# Substitutions in a nanobody against a response regulator receiver domain

The target was a response regulator receiver domain-containing protein from Chitinophagaceae.

Target sequence: MPLPQPTKILYVDDDMDDRYFMSLSITETGTNADLVCASNGADAIEYLNSINTSDLPALIILDLNMPKWDGTETLHYLKKQPHLADIPVVILTTSNSNADREKCALLGASSYYTKPYRFDEYKQIINSFGSILAHS

Starting nanobody, numbered sequentially along the chain: QVQLVESGGGLVQAGGSLRLSCAASGFTISSALMGWYRQAPGKQRELVAAITPGGRALYADFVEGRFTISRGNAKNTVYLQMNSLSVEDTAVYYCATLELLPPGIPKTYWGQGTQVTVSS

The predicted pose of the binder on its target:
């Protein structure tokens, strides 16, 4: 009997420490997911445009503070592209400002989380992805 | 070739301290996520602590401030200082590294483990 195909998740963040913590958290929660990382919005978009529609990620996790294309520019672009607009986008960033939360919601983000300090908080965030993926 | 060798385990009385070491070869620990895990008999392996290349640490809640992860880049070694040990800390402790392959796909390497036994 073949194993279920892992869910593909794209994580866009220029900070290697944060990419390591996301990878660790997915492993430690036992989530059946393949994490693909990109270090900026331009590289993320190039990746998304290089793959077949059947291979698109089921979820994009996006940091706001990145060089070149910041996360709000990236979010806006993703939601304007018909072939990408239906992919849920979750914001995971250091900013806890209401202005950033409201802007991302208006641009079409599915959820907004502040980057946590503790591993159990990462687990909570990862576990919340099940609800997001169930509605896609 | 990646190799991780743990040492420093042993028998200690409750309330005591131990320092675990993990010597790495085949890569530079300053460029990788390093972690300590533990597995008690009949239980699943669980994360104890992790440290990133940037020096940021995460701890499991059960650590409760008693353990500290650190690294000595000159010795290519990662440490776990364990204080205020209790019987519940009895387990085999494993060192691990998480490598991000392009395009950021994770791959995990493990040591063979070192036994920590806390007597009451």
């Amino acid at each position: 009997m073949p194993l279920p195909q892992p869910t593909k998740i794209l994580y866009v963040d220029d900070d290697m420490d944060d990419r390591y913590f996301m990878s660790l958290s997915i492993t430690e929660t036992g989530t059946n997911a393949d994490l693909v990382c990109a270090s900026n919005g331009a590289d993320a978009i190039e990746y998304l445009n290089s793959i077949n529609t059947s291979d698109l990620p089921a979820l994009i996790i996006l940091d706001l503070n990145m060089p070149k294309w910041d996360g709000t520019e990236t979010l806006h672009y993703l939601k304007k592209q018909p072939h990408l607009a239906d992919i849920p986008v979750v914001i995971l960033t250091t900013s806890n400002s209401n202005a950033d939360r409201e802007k991302c919601a208006l641009l079409g983000a599915s959820s907004y989380y502040t980057k946590p300090y503790r591993f159990d908080e990462y687990k909570q965030i990862i576990n919340s992805f099940g609800s997001i993926l169930a509605h896609s | 070739q990646v190799q991780l060798v743990e040492s420093g385990g042993g028998l200690v009385q409750a309330g005591g301290s131990l320092r675990l070491s993990c010597a790495a070869s085949g890569f530079t620990i300053s460029s990788a996520l390093m972690g300590w895990y533990r597995q008690a008999p009949g239980k699943q392996r669980e994360l104890v602590a992790a440290i990133t290349p940037g020096g940021r640490a995460l701890y499991a809640d059960f650590v409760e401030g008693r353990f500290t992860i650190s690294r000595g880049n000159a010795k290519n070694t990662v440490y776990l200082q364990m204080n205020s040990l209790s019987v519940e800390d009895t387990a085999v402790y494993y060192c691990a590294t998480l490598e991000l392959l392009p395009p950021g796909i994770p791959k995990t390497y493990w040591g063979q483990g070192t036994q920590v036994t806390v007597s009451s």

All structures and outcomes below were computed, and none was measured in an experiment.

## Trial 1: L98V/E99R/P103Y

The CDR3 substitutions L98V/E99R/P103Y left predicted binding about level with the parent, the starting nanobody, and were not kept. Binder L98 had rested against target Y20, S23 and L24, whereas the shorter valine reached only Y20. Position 99 stayed peripheral. Binder Y103 kept the backbone hydrogen bond to target C37 and traded contact with V36 for D43 and Y47, while framework Y37 lost its hydrogen bond to target E28. Gains and losses may have cancelled.

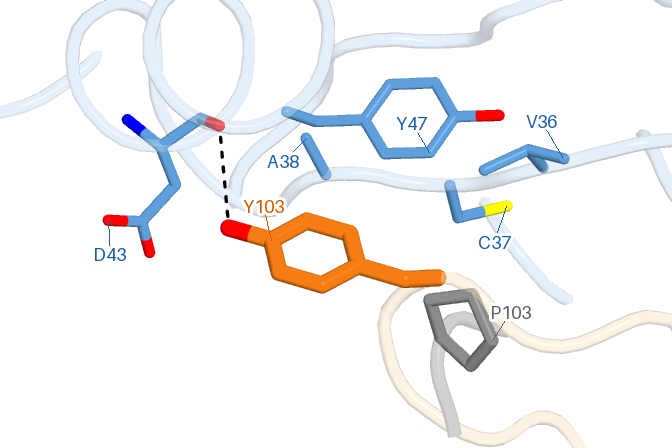
P103Y near target V36, C37, D43 and Y47, with the old side chain gray, the new one orange and target residues blue. These views use one predicted model apiece and draw its polar contacts as dashes; only those that persist from model to model count as bonds in the text.

## Trial 2: I105W

I105W, in CDR3, gave a poorer predicted binder and was dropped. The isoleucine had only grazed target L35, and the tryptophan found no lasting partner. Binder L47, L98 and L100 also lost contact with target E28, Y20 and R19, respectively, suggesting that the bulky ring unsettled the fit.

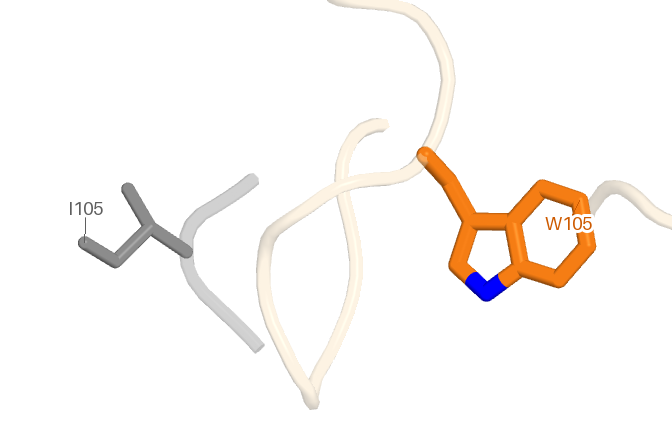
I105W, with the old binder laid onto the new pose and no target residue near enough to draw.

## Trial 3: L33V/L58W

With L33V/L58W, the nanobody was predicted to bind far more weakly, so the parent stood. In CDR1, L33 had lain against target Y20 and L24; in CDR2, L58 had sat among target F21, R118, F119 and Y122. The variant could not be placed reliably. Shortening one leucine or enlarging the other may have spoiled this largely hydrophobic fit.

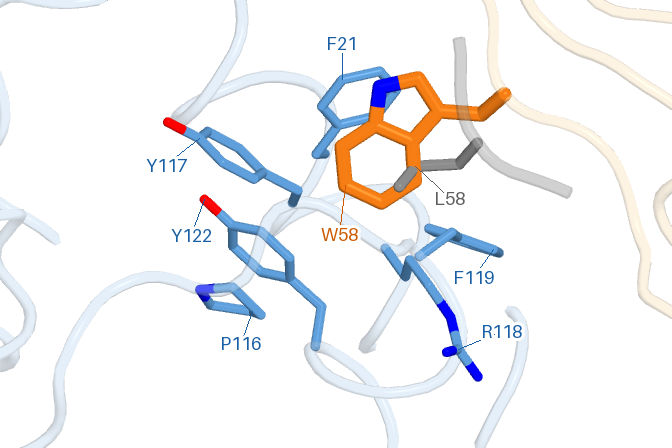
L58W among target F21, Y117, R118, F119 and Y122.

## Trial 4: G104I

The predicted effect of G104I was negative, and CDR3 kept its glycine. G104 had skimmed target S23, L35 and C37, but isoleucine brushed only L35. Binder P106 lost its packing with target S23, as did L98 with Y20 and L47 with E28. A β-branched residue may have restricted the loop's shape.

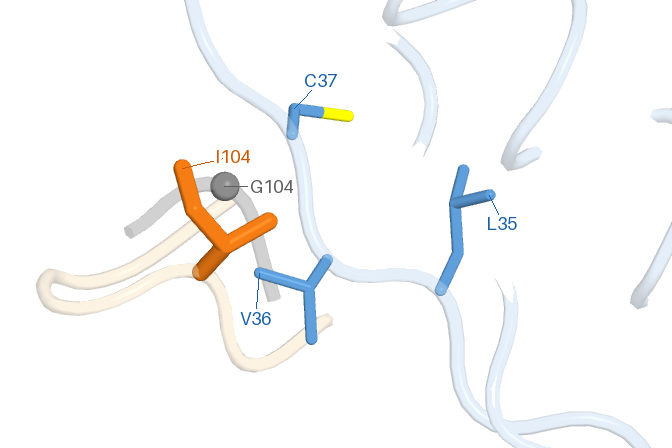
G104I beside target L35, V36 and C37.

## Trial 5: L33M/T52H/R56V

L33M/T52H/R56V was far inferior by the score and was discarded. In the parent's CDR2, T52 hydrogen-bonded to target D17, R56 formed a salt bridge with target D18, and both leaned on F21. No dependable complex emerged for the variant. Valine could not supply that salt bridge, but the larger histidine or the change at L33 could also have been responsible.

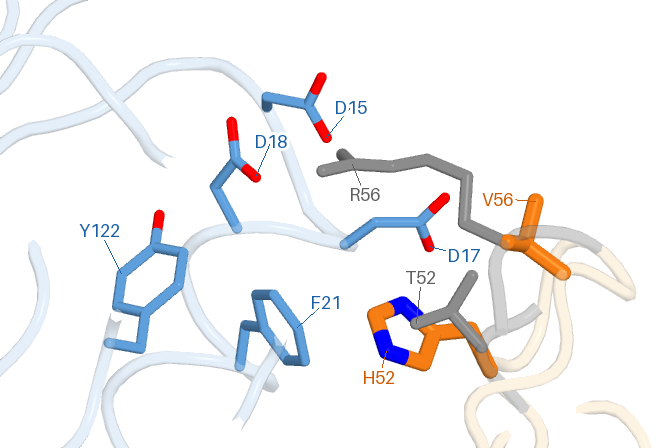
T52H and R56V near target D15, D17, D18, F21 and Y122.

## Trial 6: L98E

L98E was predicted to bind more weakly than the parent and was not retained. The CDR3 glutamate made hydrogen bonds with target Y20 and S23 but gave up the leucine's contact with L24. Elsewhere, binder L100 and P102 gained contact with target C37, while binder Y37 lost target E28. The new polar bonds probably did not repay the cost of placing a charge against a mostly nonpolar helix face.

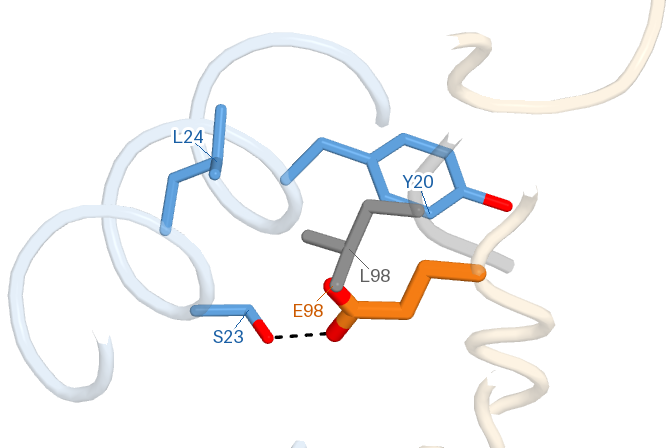
L98E against target Y20, S23 and L24.

## Trial 7: A32E/G104Y

A32E/G104Y made no appreciable difference to predicted binding, and the parent remained. In CDR1, A32 had been at the edge of target Y20, and glutamate made no persistent contact. In CDR3, Y104 only grazed target L35. Neither side chain engaged the target much, and the loss of the binder L47 and L98 contacts with target E28 and Y20 carried no evident net cost.

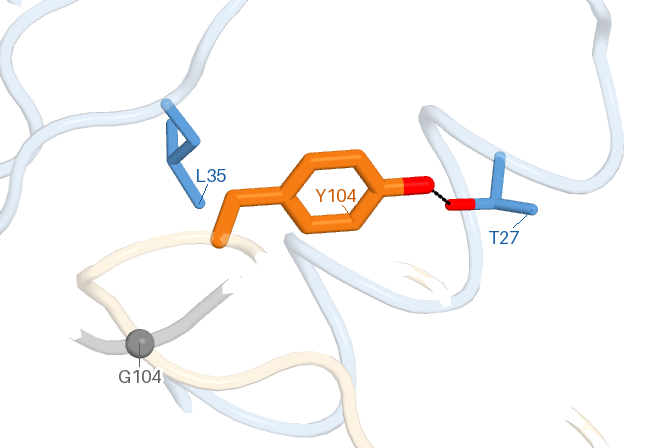
G104Y near target T27 and L35, with the old binder laid onto the new pose.

## Trial 8: L33T/P53L

A much poorer predicted binder resulted from L33T/P53L, which was set aside. Binder L33 and CDR2 residue P53 had both contacted target Y20, and the variant had no trustworthy binding mode. Threonine offers less nonpolar surface than leucine, and replacing proline frees the backbone, so either could have loosened the hold on that ring.

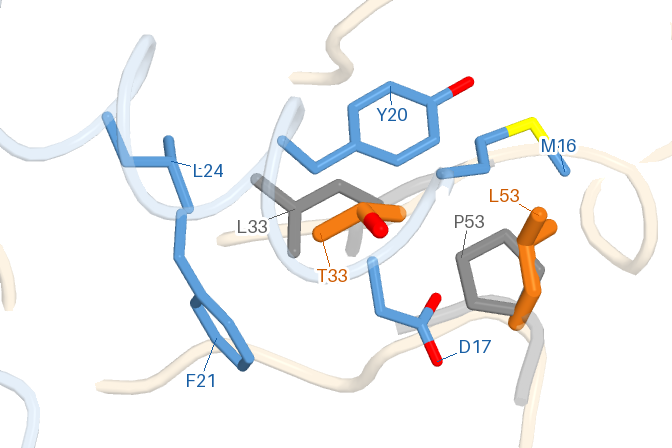
P53L and L33T around target M16, D17, Y20, F21 and L24.

## Trial 9: L33D

L33D had a strongly negative predicted effect, and leucine stayed. This single change, at the residue facing target Y20 and L24, was enough to leave the nanobody's placement uncertain. Aspartate probably removed hydrophobic packing while putting a charge where water could hardly reach it.

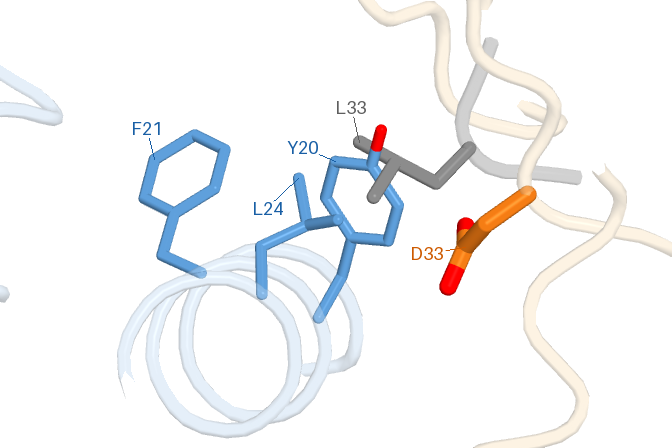
L33D facing target Y20, F21 and L24.

## Trial 10: T52G

T52G was predicted to bind more tightly and became the parent. Glycine gave up the threonine's hydrogen bond to target D17 and most of its contact with F21. In exchange, binder G55 and R56 gained backbone hydrogen bonds to D17, and binder L33 reached F21, although contacts with target E28, R19 and V36 were lost elsewhere. Removing the side chain apparently let the CDR2 backbone close around the carboxylate.

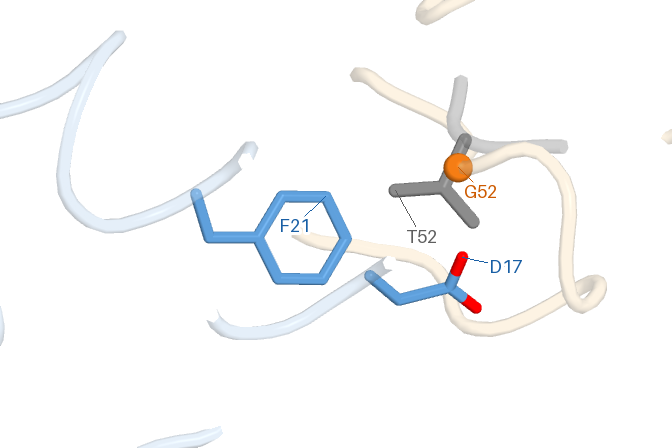
T52G beside target D17 and F21.

## Trial 11: G52N

Against the new parent, G52N was far inferior by the score, so glycine was retained. G52 had made only light contact with target D17 and F21, and with asparagine no reliable arrangement was found. The side chain may have taken up room that the loop needed to approach D17.

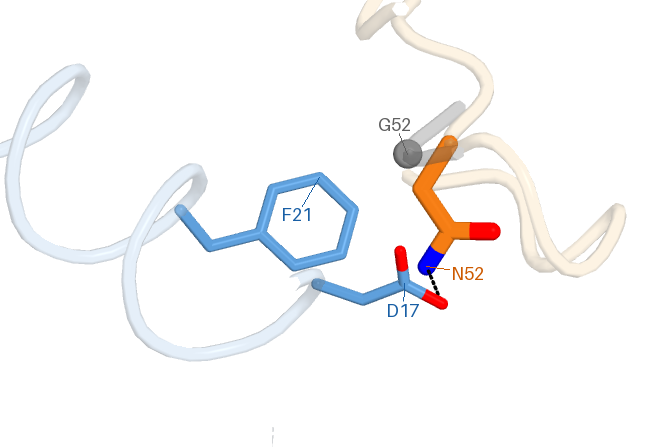
G52N next to target D17 and F21.

## Trial 12: R56K/E99I

R56K/E99I produced a better predicted binder, and both substitutions joined T52G in the parent. Binder K56 preserved the arginine's contacts with target D17, D18 and F21 and added a salt bridge to D15. I99 only brushed target Y20, where the glutamate had made no stable contact. A lysine shared between neighbouring aspartates was the more visible explanation, but neither substitution was tested alone.

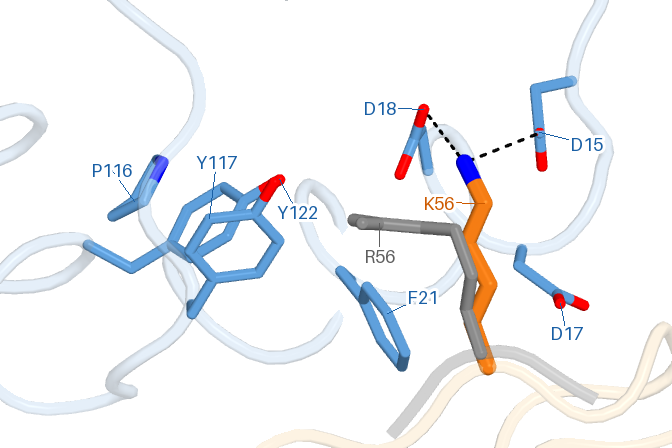
R56K among target D15, D17, D18 and F21.

## Trial 13: G52Y/L58F

The G52Y/L58F variant was predicted to bind much more weakly and was rejected. Binder Y52 lay against target D17 and F21, but the nanobody shifted, losing the G55 hydrogen bond to D17 and the K56 salt bridge to D15. Binder L58 had contacted target F21, Y117, R118, F119 and Y122; phenylalanine kept only F119. One or both rings probably pushed CDR2 out of its seat.

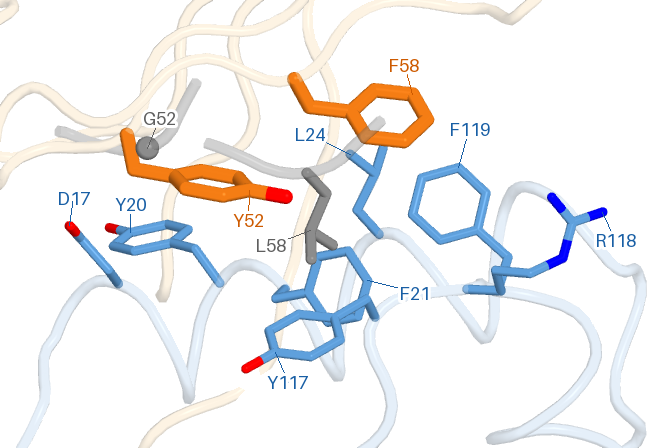
L58F and G52Y near target D17, F21, Y117, R118 and F119.

## Trial 14: A32V/A57T/P106N

The predicted effect of A32V/A57T/P106N was roughly neutral, leaving the parent unchanged. Like the alanines before them, binder V32 stayed marginal to target Y20, and CDR2 residue T57 to target F21 and Y117. In CDR3, N106 replaced a glancing proline contact with a hydrogen bond to target S23, and framework L47 gained target L24. The contacts did not explain why these additions brought no benefit.

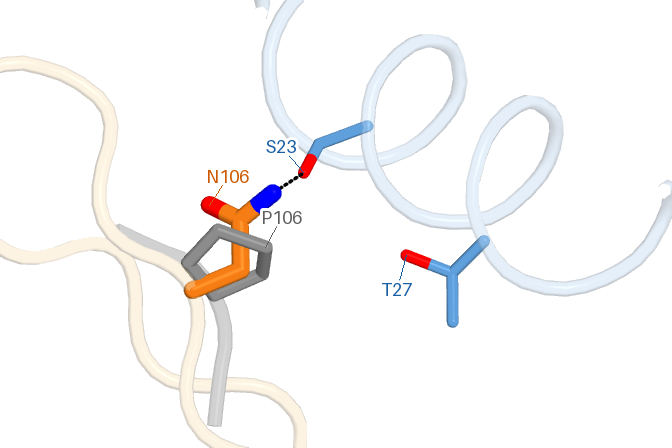
P106N beside target S23 and T27.

## Trial 15: L33W/L100K

L33W/L100K made a far poorer predicted binder and was not carried forward. Binder L33 had fitted between target Y20, F21 and L24, with CDR3 residue L100 also against Y20. The variant's position could not be established. Tryptophan may have overfilled the site, and lysine may have suited the aromatic surface less well than leucine.

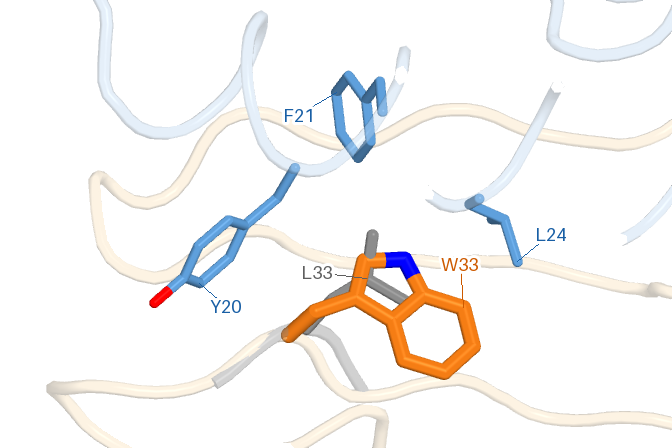
L33W among target Y20, F21 and L24.

## Trial 16: I51W/A57L/L100I

By the score, I51W/A57L/L100I was greatly inferior, and the parent was kept. In CDR2, W51 lost the isoleucine's faint contact with target F21 and L57 remained peripheral, while binder I100 still met target Y20. Binder K56 came near the like charge of target K115. These modest changes did not account for so large a drop, though tryptophan might have strained the base of CDR2.

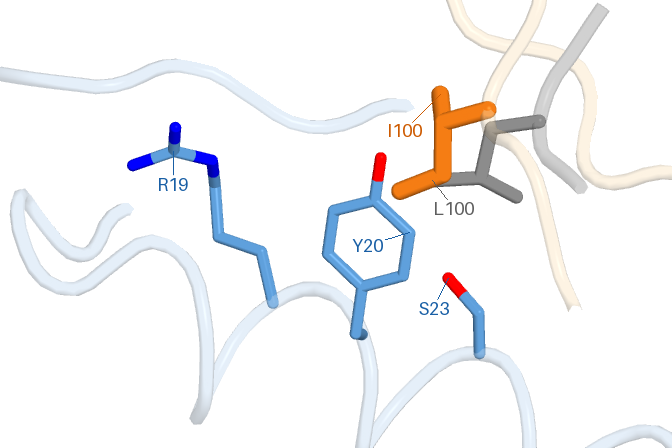
L100I near target R19, Y20 and S23.

## Trial 17: A57T/I105G/P106N

A57T/I105G/P106N had a positive predicted effect and was adopted. Where binder I105 had lacked a stable contact, glycine formed a main-chain hydrogen bond with the backbone of target L35. Binder N106 hydrogen-bonded to both S23 and T27 of the target, which proline had only skimmed. T57 stayed peripheral, while binder L47 gained target L24 and L58 lost target Y117. Since A57T and P106N had been neutral alongside A32V, glycine plausibly helped CDR3 settle closer, although it was never tested alone.

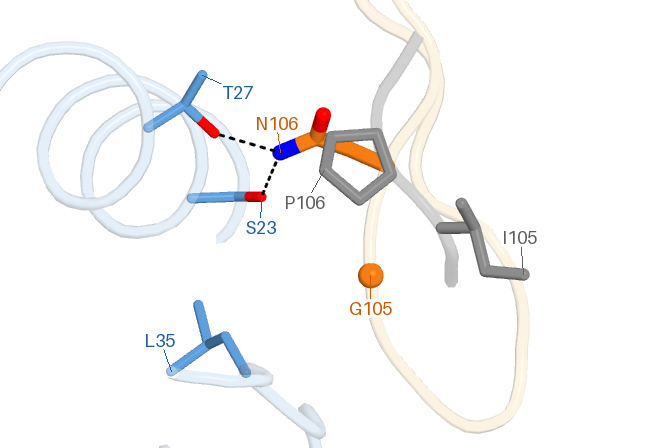
P106N and I105G beside target S23, T27 and L35.

## Final design: T52G/R56K/A57T/E99I/I105G/P106N

The best design combined the substitutions of trials 10, 12 and 17 and was predicted to bind far more tightly than the starting nanobody.

Final sequence: QVQLVESGGGLVQAGGSLRLSCAASGFTISSALMGWYRQAPGKQRELVAAIGPGGKTLYADFVEGRFTISRGNAKNTVYLQMNSLSVEDTAVYYCATLILLPPGGNKTYWGQGTQVTVSS

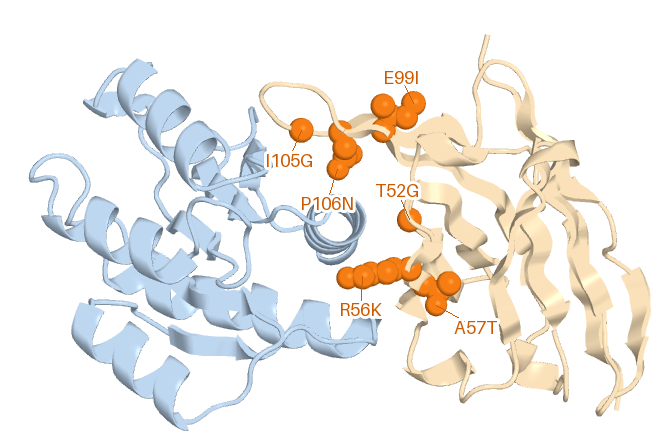
The final complex, with the target pale blue, the binder pale orange and side chains that differ from the start as orange spheres.

## What this target wants from a binder

The predictions favored medium-sized aliphatic side chains against the target helix bearing Y20, F21 and L24. Binder L33 sat at the centre, supported by L47, P53, L98 and L100, while L58 linked target F21 to F119 and Y122. Every variant that replaced L33 or L58 fared far worse, although only L33D was tested singly.

At the target's acidic D15, D17 and D18, the predictions favored a compact CDR2: glycine at 52, backbone hydrogen bonds from positions 54 to 56, and a positive side chain at 56, where lysine gained in company with E99I. In CDR3, they favored glycine at 105 together with asparagine at 106, reaching the target's L35 backbone and S23 and T27. Framework Y37 and D61 bonded to target E28 and R118 but were never varied.

The changes to avoid, as modelled, were acidic residues at binder positions 33 and 98, asparagine or probably anything larger at 52, isoleucine at 104 and tryptophan at 105. Variants with new aromatic rings in CDR2 all fared badly, though each carried other substitutions. Overall, the predictions tended to favor letting the loop backbones reach the target over adding bulk.